# Minibinder design against a Cro/C1-type helix-turn-helix protein

The target is a Cro/C1-type helix-turn-helix DNA-binding protein from Paenibacillaceae.

Target sequence: MRRELGRCRLGVVLDEIGWSQQDLSDYSAVPKSVISRALSEEPDQKRKISLRDAIAITDAIYVVTGKYYHPRELYEGTLMPPSRRSEGES

Starting binder: PSLREIFDILLNEGDYILDEISEVNREIEELYAALAAGAGGAAEIEAELERKLRRKRQLLRELDRTFDKIYAVMAAAQ

In silico complex, binder last:
């Protein structure tokens, strides 16, 4: 199995929790069209979800499944490897 | 400003930072491609790459701060 390290991916999250795009739309109230564009494999058709929608998505996942995802995990290129000095400190 | 106004401002800041990260990621990819092509000026390209990576780290820290503020506002609003 091969994965793109460092890419934030909504599709990976949905696979982990076993949800369809429609399930996510139903629970988060985010339109399915927004979810579909976020998951597009076509680079010029892929649209970044708004931070408001990302929060709604991760909140819905937490409420329904109990699994916590930080909204930044839904965005490519925003994950930092763990470090002893922590890149999460401002 | 009200908590709702602060929340909206922070969401807009976060969206802006995310767009900036996307741009710097593209610029970094272009610089790596230039190094791989073996063009002259490798030292200048590497210096520019260093600046872009430093910028990206700064943007990621600002994104984390913005998230922390958003969640603090959400906690205060409940």
């Amino acid at each position: 199995m091969r994965r793109e390290l460092g890419r934030c991916r909504l599709g990976v999250v949905l696979d982990e929790i076993g949800w369809s795009q429609q399930d996510l739309s139903d629970y988060s109230a985010v339109p399915k069209s927004v979810i579909s564009r976020a998951l597009s494999e076509e680079p010029d058709q892929k649209r970044k979800i708004s931070l408001r929608d990302a929060i709604a998505i991760t909140d819905a996942i937490y409420v329904v499944t109990g699994k916590y995802y930080h909204p930044r995990e839904l965005y490519e290129g925003t994950l930092m490897p763990p470090s002893r000095r922590s890149e999460g400190e401002s | 400003p009200s908590l709702r106004e602060i929340f909206d401002i922070l969401l807009n800041e976060g969206d802006y930072i995310l767009d900036e990260i996307s741009e710097v990621n593209r610029e970094i990819e272009e610089l790596y491609a230039a190094l791989a092509a073996g063009a002259g000026g490798a030292a200048e390209i590497e210096a520019e790459l260093e600046r872009k990576l430093r910028r990206k780290r700064q943007l990621l820290r600002e994104l984390d701060r913005t998230f922390d503020k958003i969640y603090a506002v959400m906690a205060a609003a409940q």

All structures and outcomes here are computed predictions, and none comes from an experiment.

## Helix 1 along target K48, L51 and R52

The first variant is L11->Y + S22->G + E30->R. In the parent (the best design so far), L11 rests against the target's L51 and R52, S22 hydrogen-bonds to target K48, and E30 has no stable partner. Predicted binding is weaker. Y11 keeps leucine's contacts, but G22 cannot make the hydrogen bond, and the binder moves, losing D8's salt bridge to target R52. These lost polar links may explain the drop.

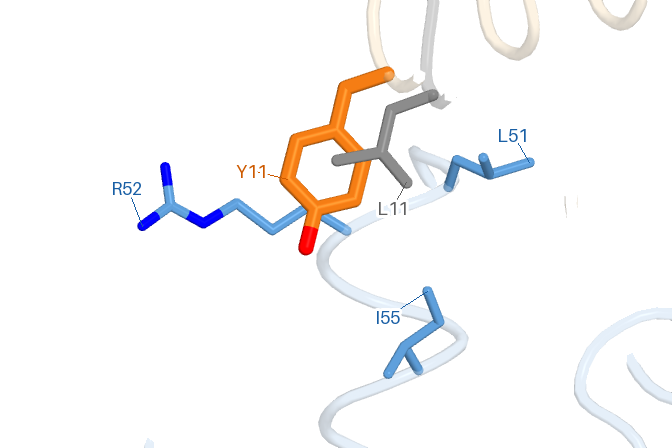
L11->Y beside target L51, R52 and I55, with the old side chain gray, the new one orange and target residues blue. In every panel, a dashed line is a polar contact in that particular model; some don't hold up in repeat predictions, and the text doesn't count them.

L18->Q + Y71->F alters a helix 1 leucine lying against target K48 and Y75, and a helix 2 tyrosine touching target P71. It scores far below the parent. Q18 meets target L51 and Y75, while F71 reaches target H70 as well as P71. A polar amide among greasy neighbours is a plausible cost, though the missing hydroxyl could also matter.

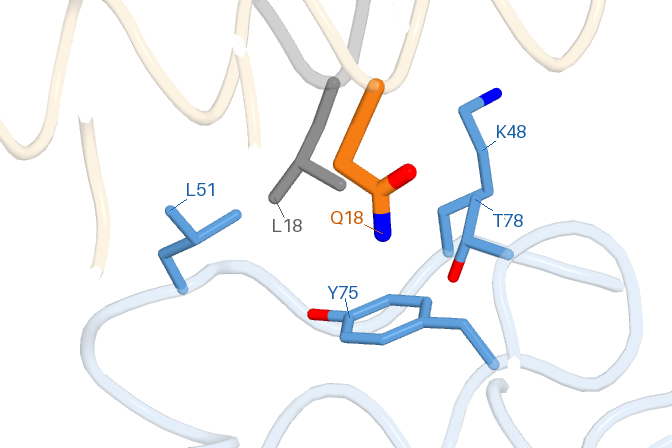
L18->Q with target K48, L51, Y75 and T78.

Next, L11->H + L18->I + R57->K changes the same helix 1 leucines and an arginine with no lasting target contact. By the model, this variant is much less likely to bind. H11 and I18 retain the old partners, yet the binder shifts and its M74 leaves target I55. Histidine's polarity or isoleucine's branching may fit poorly, but the contacts give no clear answer.

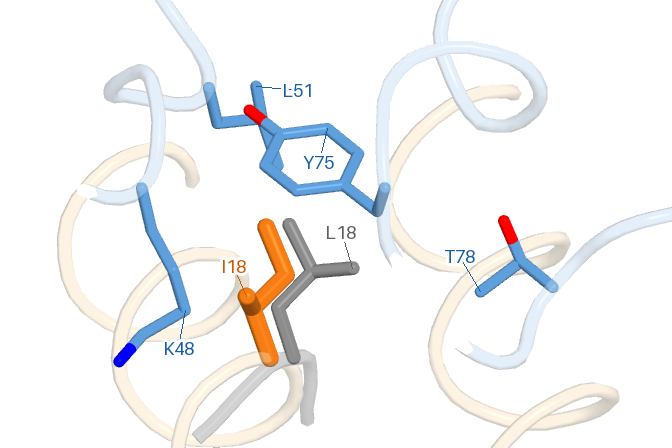
L18->I with target K48, L51, Y75 and T78.

## Helix 2 across target H70, P71 and R72

D19->Y + F67->H replaces the salt-bridge partner of target K48 and a ring nestled among target L51, H70, P71 and R72. The variant is far inferior by the score, and the model cannot place it reliably. Losing a charge pair and making a hydrophobic contact polar could each be responsible.

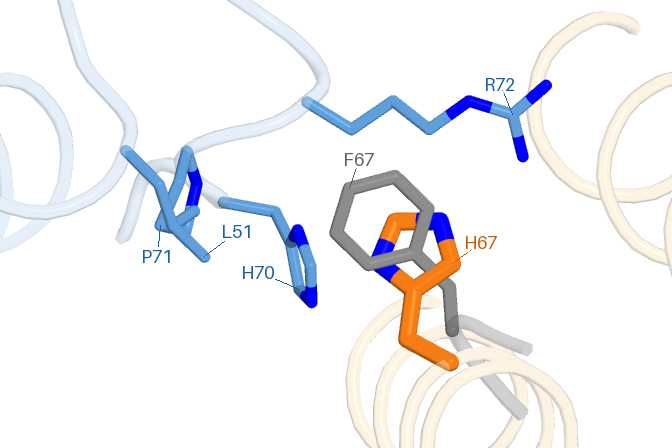
F67->H among target L51, H70, P71 and R72.

R57->K + F67->Q changes that ring again, along with the noncontacting arginine. Predicted binding is much weaker, with no dependable binding position. Since the lysine swap is conservative, the likelier cause is glutamine in a site that seems to prefer a nonpolar side chain.

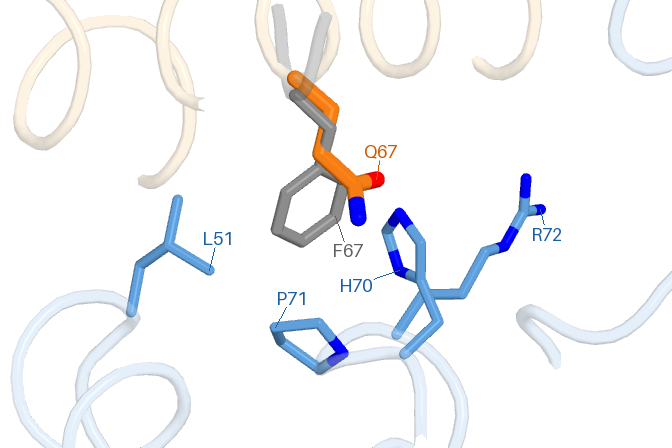
F67->Q, overlaid on the parent's pose, with target L51, H70, P71 and R72.

In L11->K + K56->R + D64->K, the outgoing residues are the leucine at target L51 and R52, a lysine grazing target G77, and an aspartate paired with target R72. The result falls far below the parent in score, and its placement is uncertain. Both new lysines would face target arginines, so repulsion is a reasonable explanation.

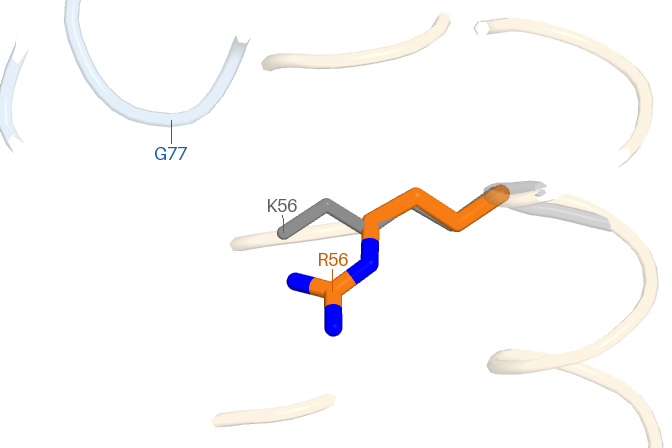
K56->R near target G77, overlaid on the parent's pose.

L11->F + L63->K + D64->L revisits that leucine and aspartate, adding L63, which has no consistent contact. This variant is predicted to bind far more weakly, and no convincing complex forms. Leucine cannot replace the salt bridge, and K63 may bring positive charge close to target R72.

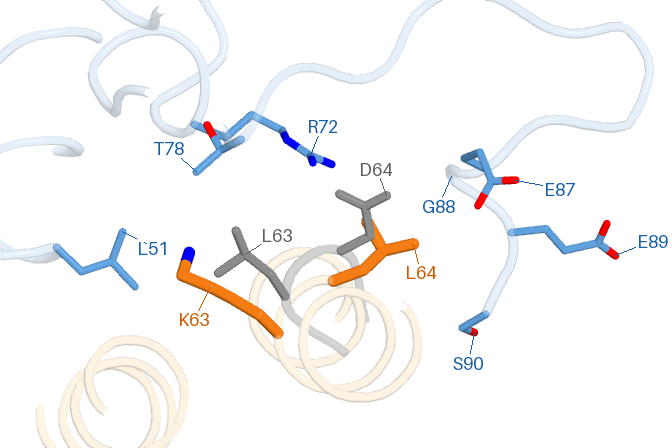
D64->L and L63->K, overlaid on the parent's pose, with target L51, R72 and T78.

## The target's C-terminal loop and neighbouring contacts

Y32->E + K56->W swaps a helix 1 tyrosine without a steady partner and the helix 2 lysine that skims target G77. The variant scores above the parent and takes its place. W56 hydrogen-bonds to the backbone of target G77 and lies against P81. E32 only brushes target R3, which binder N25 and I28 now also engage. Tryptophan offers both a hydrogen-bond donor and a broad face for proline, which probably suits this loop, though neither swap is tested alone.

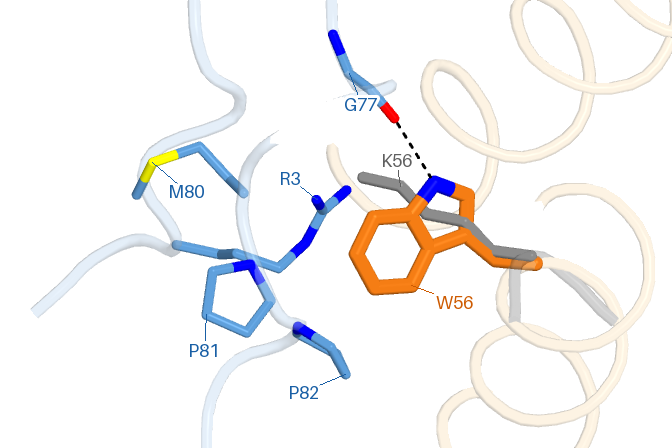
K56->W, with the old binder overlaid on the new pose, near target R3, G77 and P81.

L18->G + Y71->V shrinks the residue now touching target L51 and Y75 and the one against target P71. The model rates binding much less likely and finds no trustworthy arrangement. Both swaps remove contact surface, and glycine may also loosen helix 1.

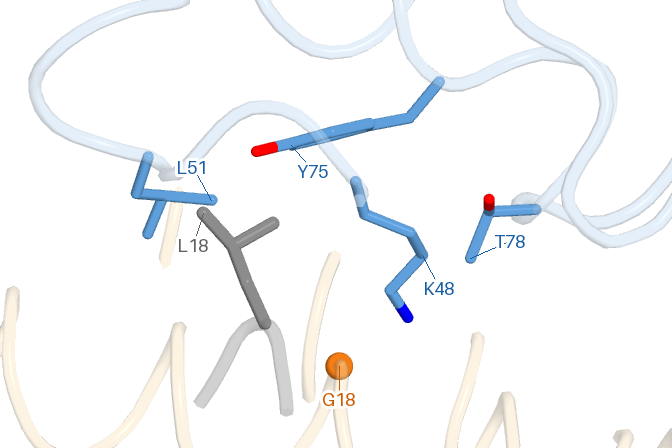
L18->G with target K48, L51, Y75 and T78.

With E50->I + L63->G, a noncontacting glutamate changes alongside a leucine that now touches target T78. Predicted binding weakens sharply. Neither new residue holds a target contact, and the binder slides, losing the links from N25 and I28 to target R3. Glycine plausibly leaves a gap and destabilizes helix 2.

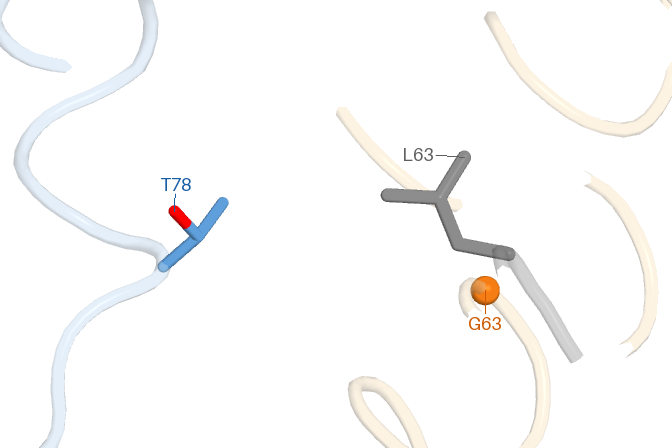
L63->G beside target T78.

## Both sides of target L51

L11->S + F67->P replaces the leucine at target L51 and R52 and the ring spanning target L51 and H70 to R72. It is greatly inferior by the score, with no reliable docking. Serine offers little nonpolar surface, and proline likely disrupts helix 2.

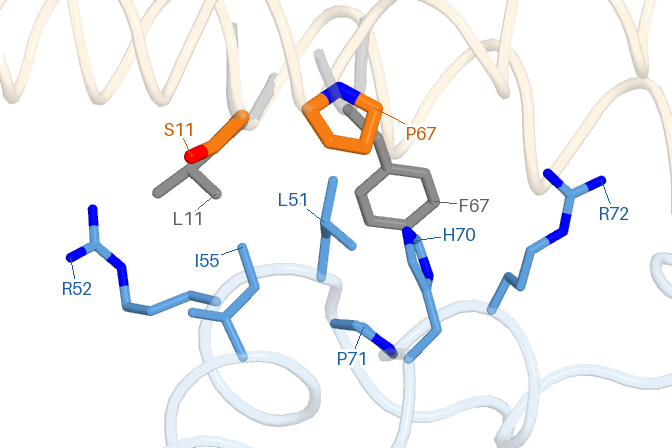
F67->P and L11->S, overlaid on the parent's pose, with target L51, R52, I55 and H70 to R72.

W56->A + F67->I trims the same ring and the tryptophan at target G77 and P81. The score is about level, so the parent stays. A56 gives up the loop contacts, while I67 still touches target L51 and H70, and binder I70 joins it at L51. Either both swaps are tolerated or one offsets the other. In both cases, position 67 appears not to need an aromatic ring.

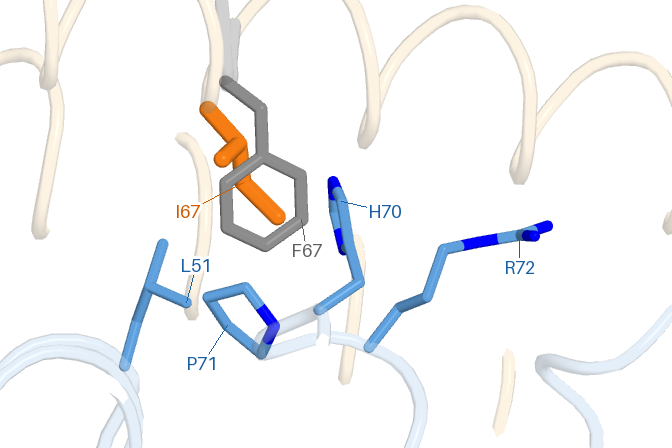
F67->I among target L51, H70, P71 and R72.

L11->K + E50->K + Q58->E changes the leucine beside target L51 and R52, plus helix 2 residues with no regular partners. The variant is predicted to bind much more weakly, and the model cannot settle on a complex. Lysine facing target R52 is again the main suspect.

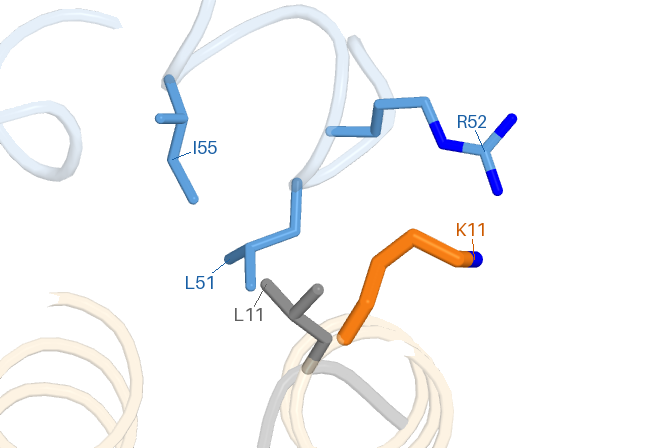
L11->K beside target L51, R52 and I55.

L11->Y + L60->I + F67->I alters that leucine, another touching target T78, and the ring at target L51 and H70 to R72. Predicted binding is stronger, and this becomes the parent. In a shifted pose, Y11 lies against target R52, I60 touches R72 and T78, and I67 meets L51, H70 and P71. Binder N25 and L53 gain contacts with target P82 and P81, respectively, as the R3 links disappear. Since Y11 also appears in a lower-scoring variant and I67 in a level one, the gain may come from I60 or from the combined fit.

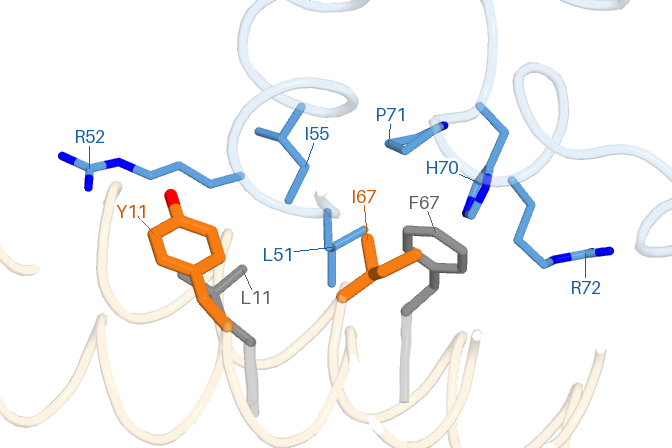
F67->I and L11->Y with target L51, R52, I55 and H70 to R72.

L18->W + W56->S + I67->S replaces the leucine at target L51 and Y75, the tryptophan now lining target G77 to P81, and the isoleucine at target L51, H70 and P71. It scores far lower, without a credible bound position. Tryptophan may crowd position 18, while the serines strip away nonpolar surface.

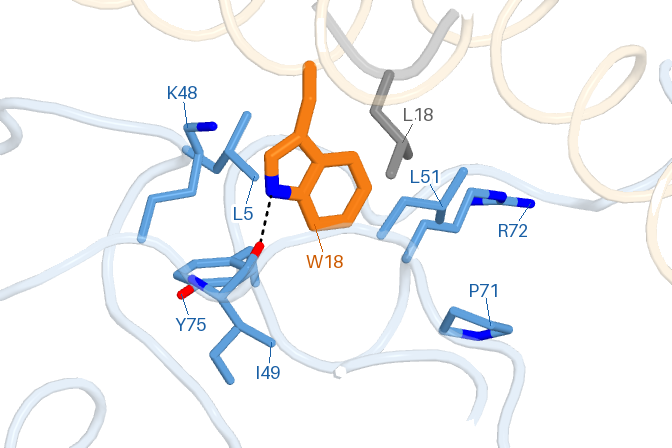
L18->W with target K48, L51, P71, R72 and Y75.

## Polar contacts with the target backbone

In N25->T + D68->A + A76->L, only N25 has steady partners: it hydrogen-bonds to the backbone of target G77 and touches P82. Predicted binding is essentially unchanged, and the swaps are not kept. T25 retains P82 but loses the hydrogen bond, while binder S22 gains one to target K48, perhaps compensating.

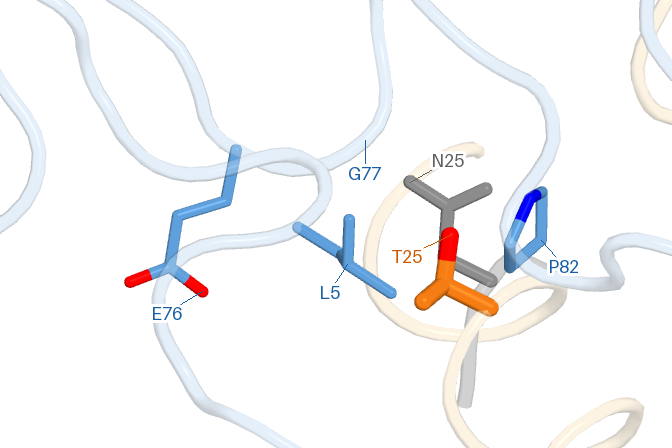
N25->T near target L5, E76, G77 and P82.

D15->N + E46->A changes an aspartate that touches target S50 and hydrogen-bonds to the L51 backbone, and a glutamate paired with target R85. The variant scores about the same, leaving the parent in place. N15 preserves the backbone bond, A46 loses the salt bridge, and binder L18 and S22 gain hydrogen bonds to target K48. Neither negative charge looks essential.

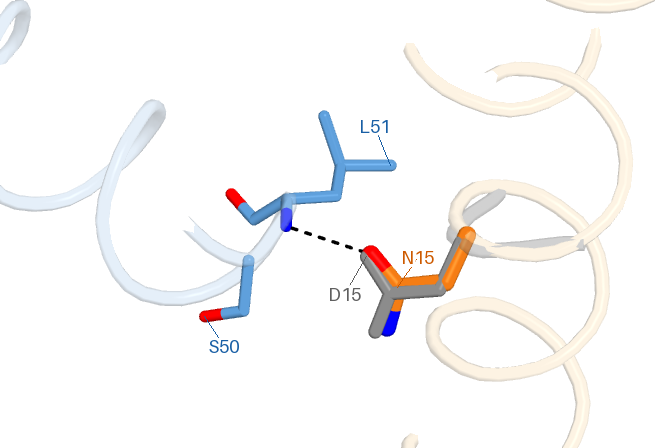
D15->N beside target S50 and L51.

## What the target wants

The best design carries L11->Y + Y32->E + K56->W + L60->I + F67->I. It scores far above the start, and its interface is predicted with confidence.

Final binder: PSLREIFDILYNEGDYILDEISEVNREIEELEAALAAGAGGAAEIEAELERKLRRWRQLIRELDRTIDKIYAVMAAAQ

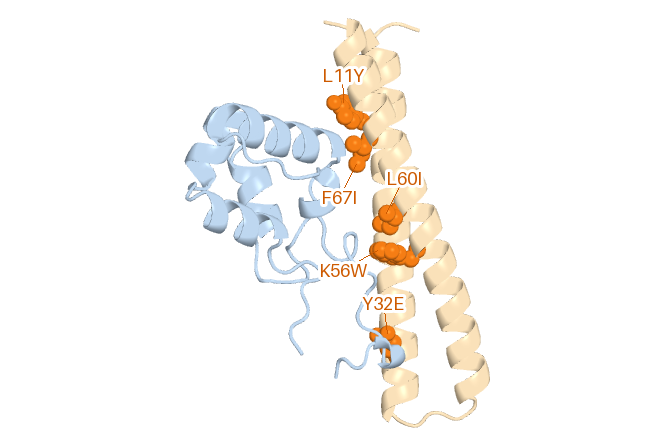
The final complex, with the target pale blue, the binder pale orange and the changed side chains as orange spheres.

The predictions favor nonpolar residues around target L51: leucine at binder position 18, and isoleucine or phenylalanine at 67. Position 11 accepts leucine or, in the final combination, tyrosine against target R52. They also favor keeping D19 and D64, which pair with target K48 and R72, and a hydrogen-bonding side chain at 15 for the L51 backbone. Binder Y71 ends up touching target I55 and hydrogen-bonding to D59, and both variants replacing it score much lower.

Toward the target's C-terminal loop, the favored set is W56 along G77 to P81, hydrophobic I60 and L63 near R72, and E32 at S83 and R84. Binder positions 25 and 46 appear more tolerant.

The predictions disfavor lysine facing the target's arginines, polar residues at 67, and glycine or proline on the contacting faces of the helices. Because every variant combines swaps, each of these preferences remains an inference.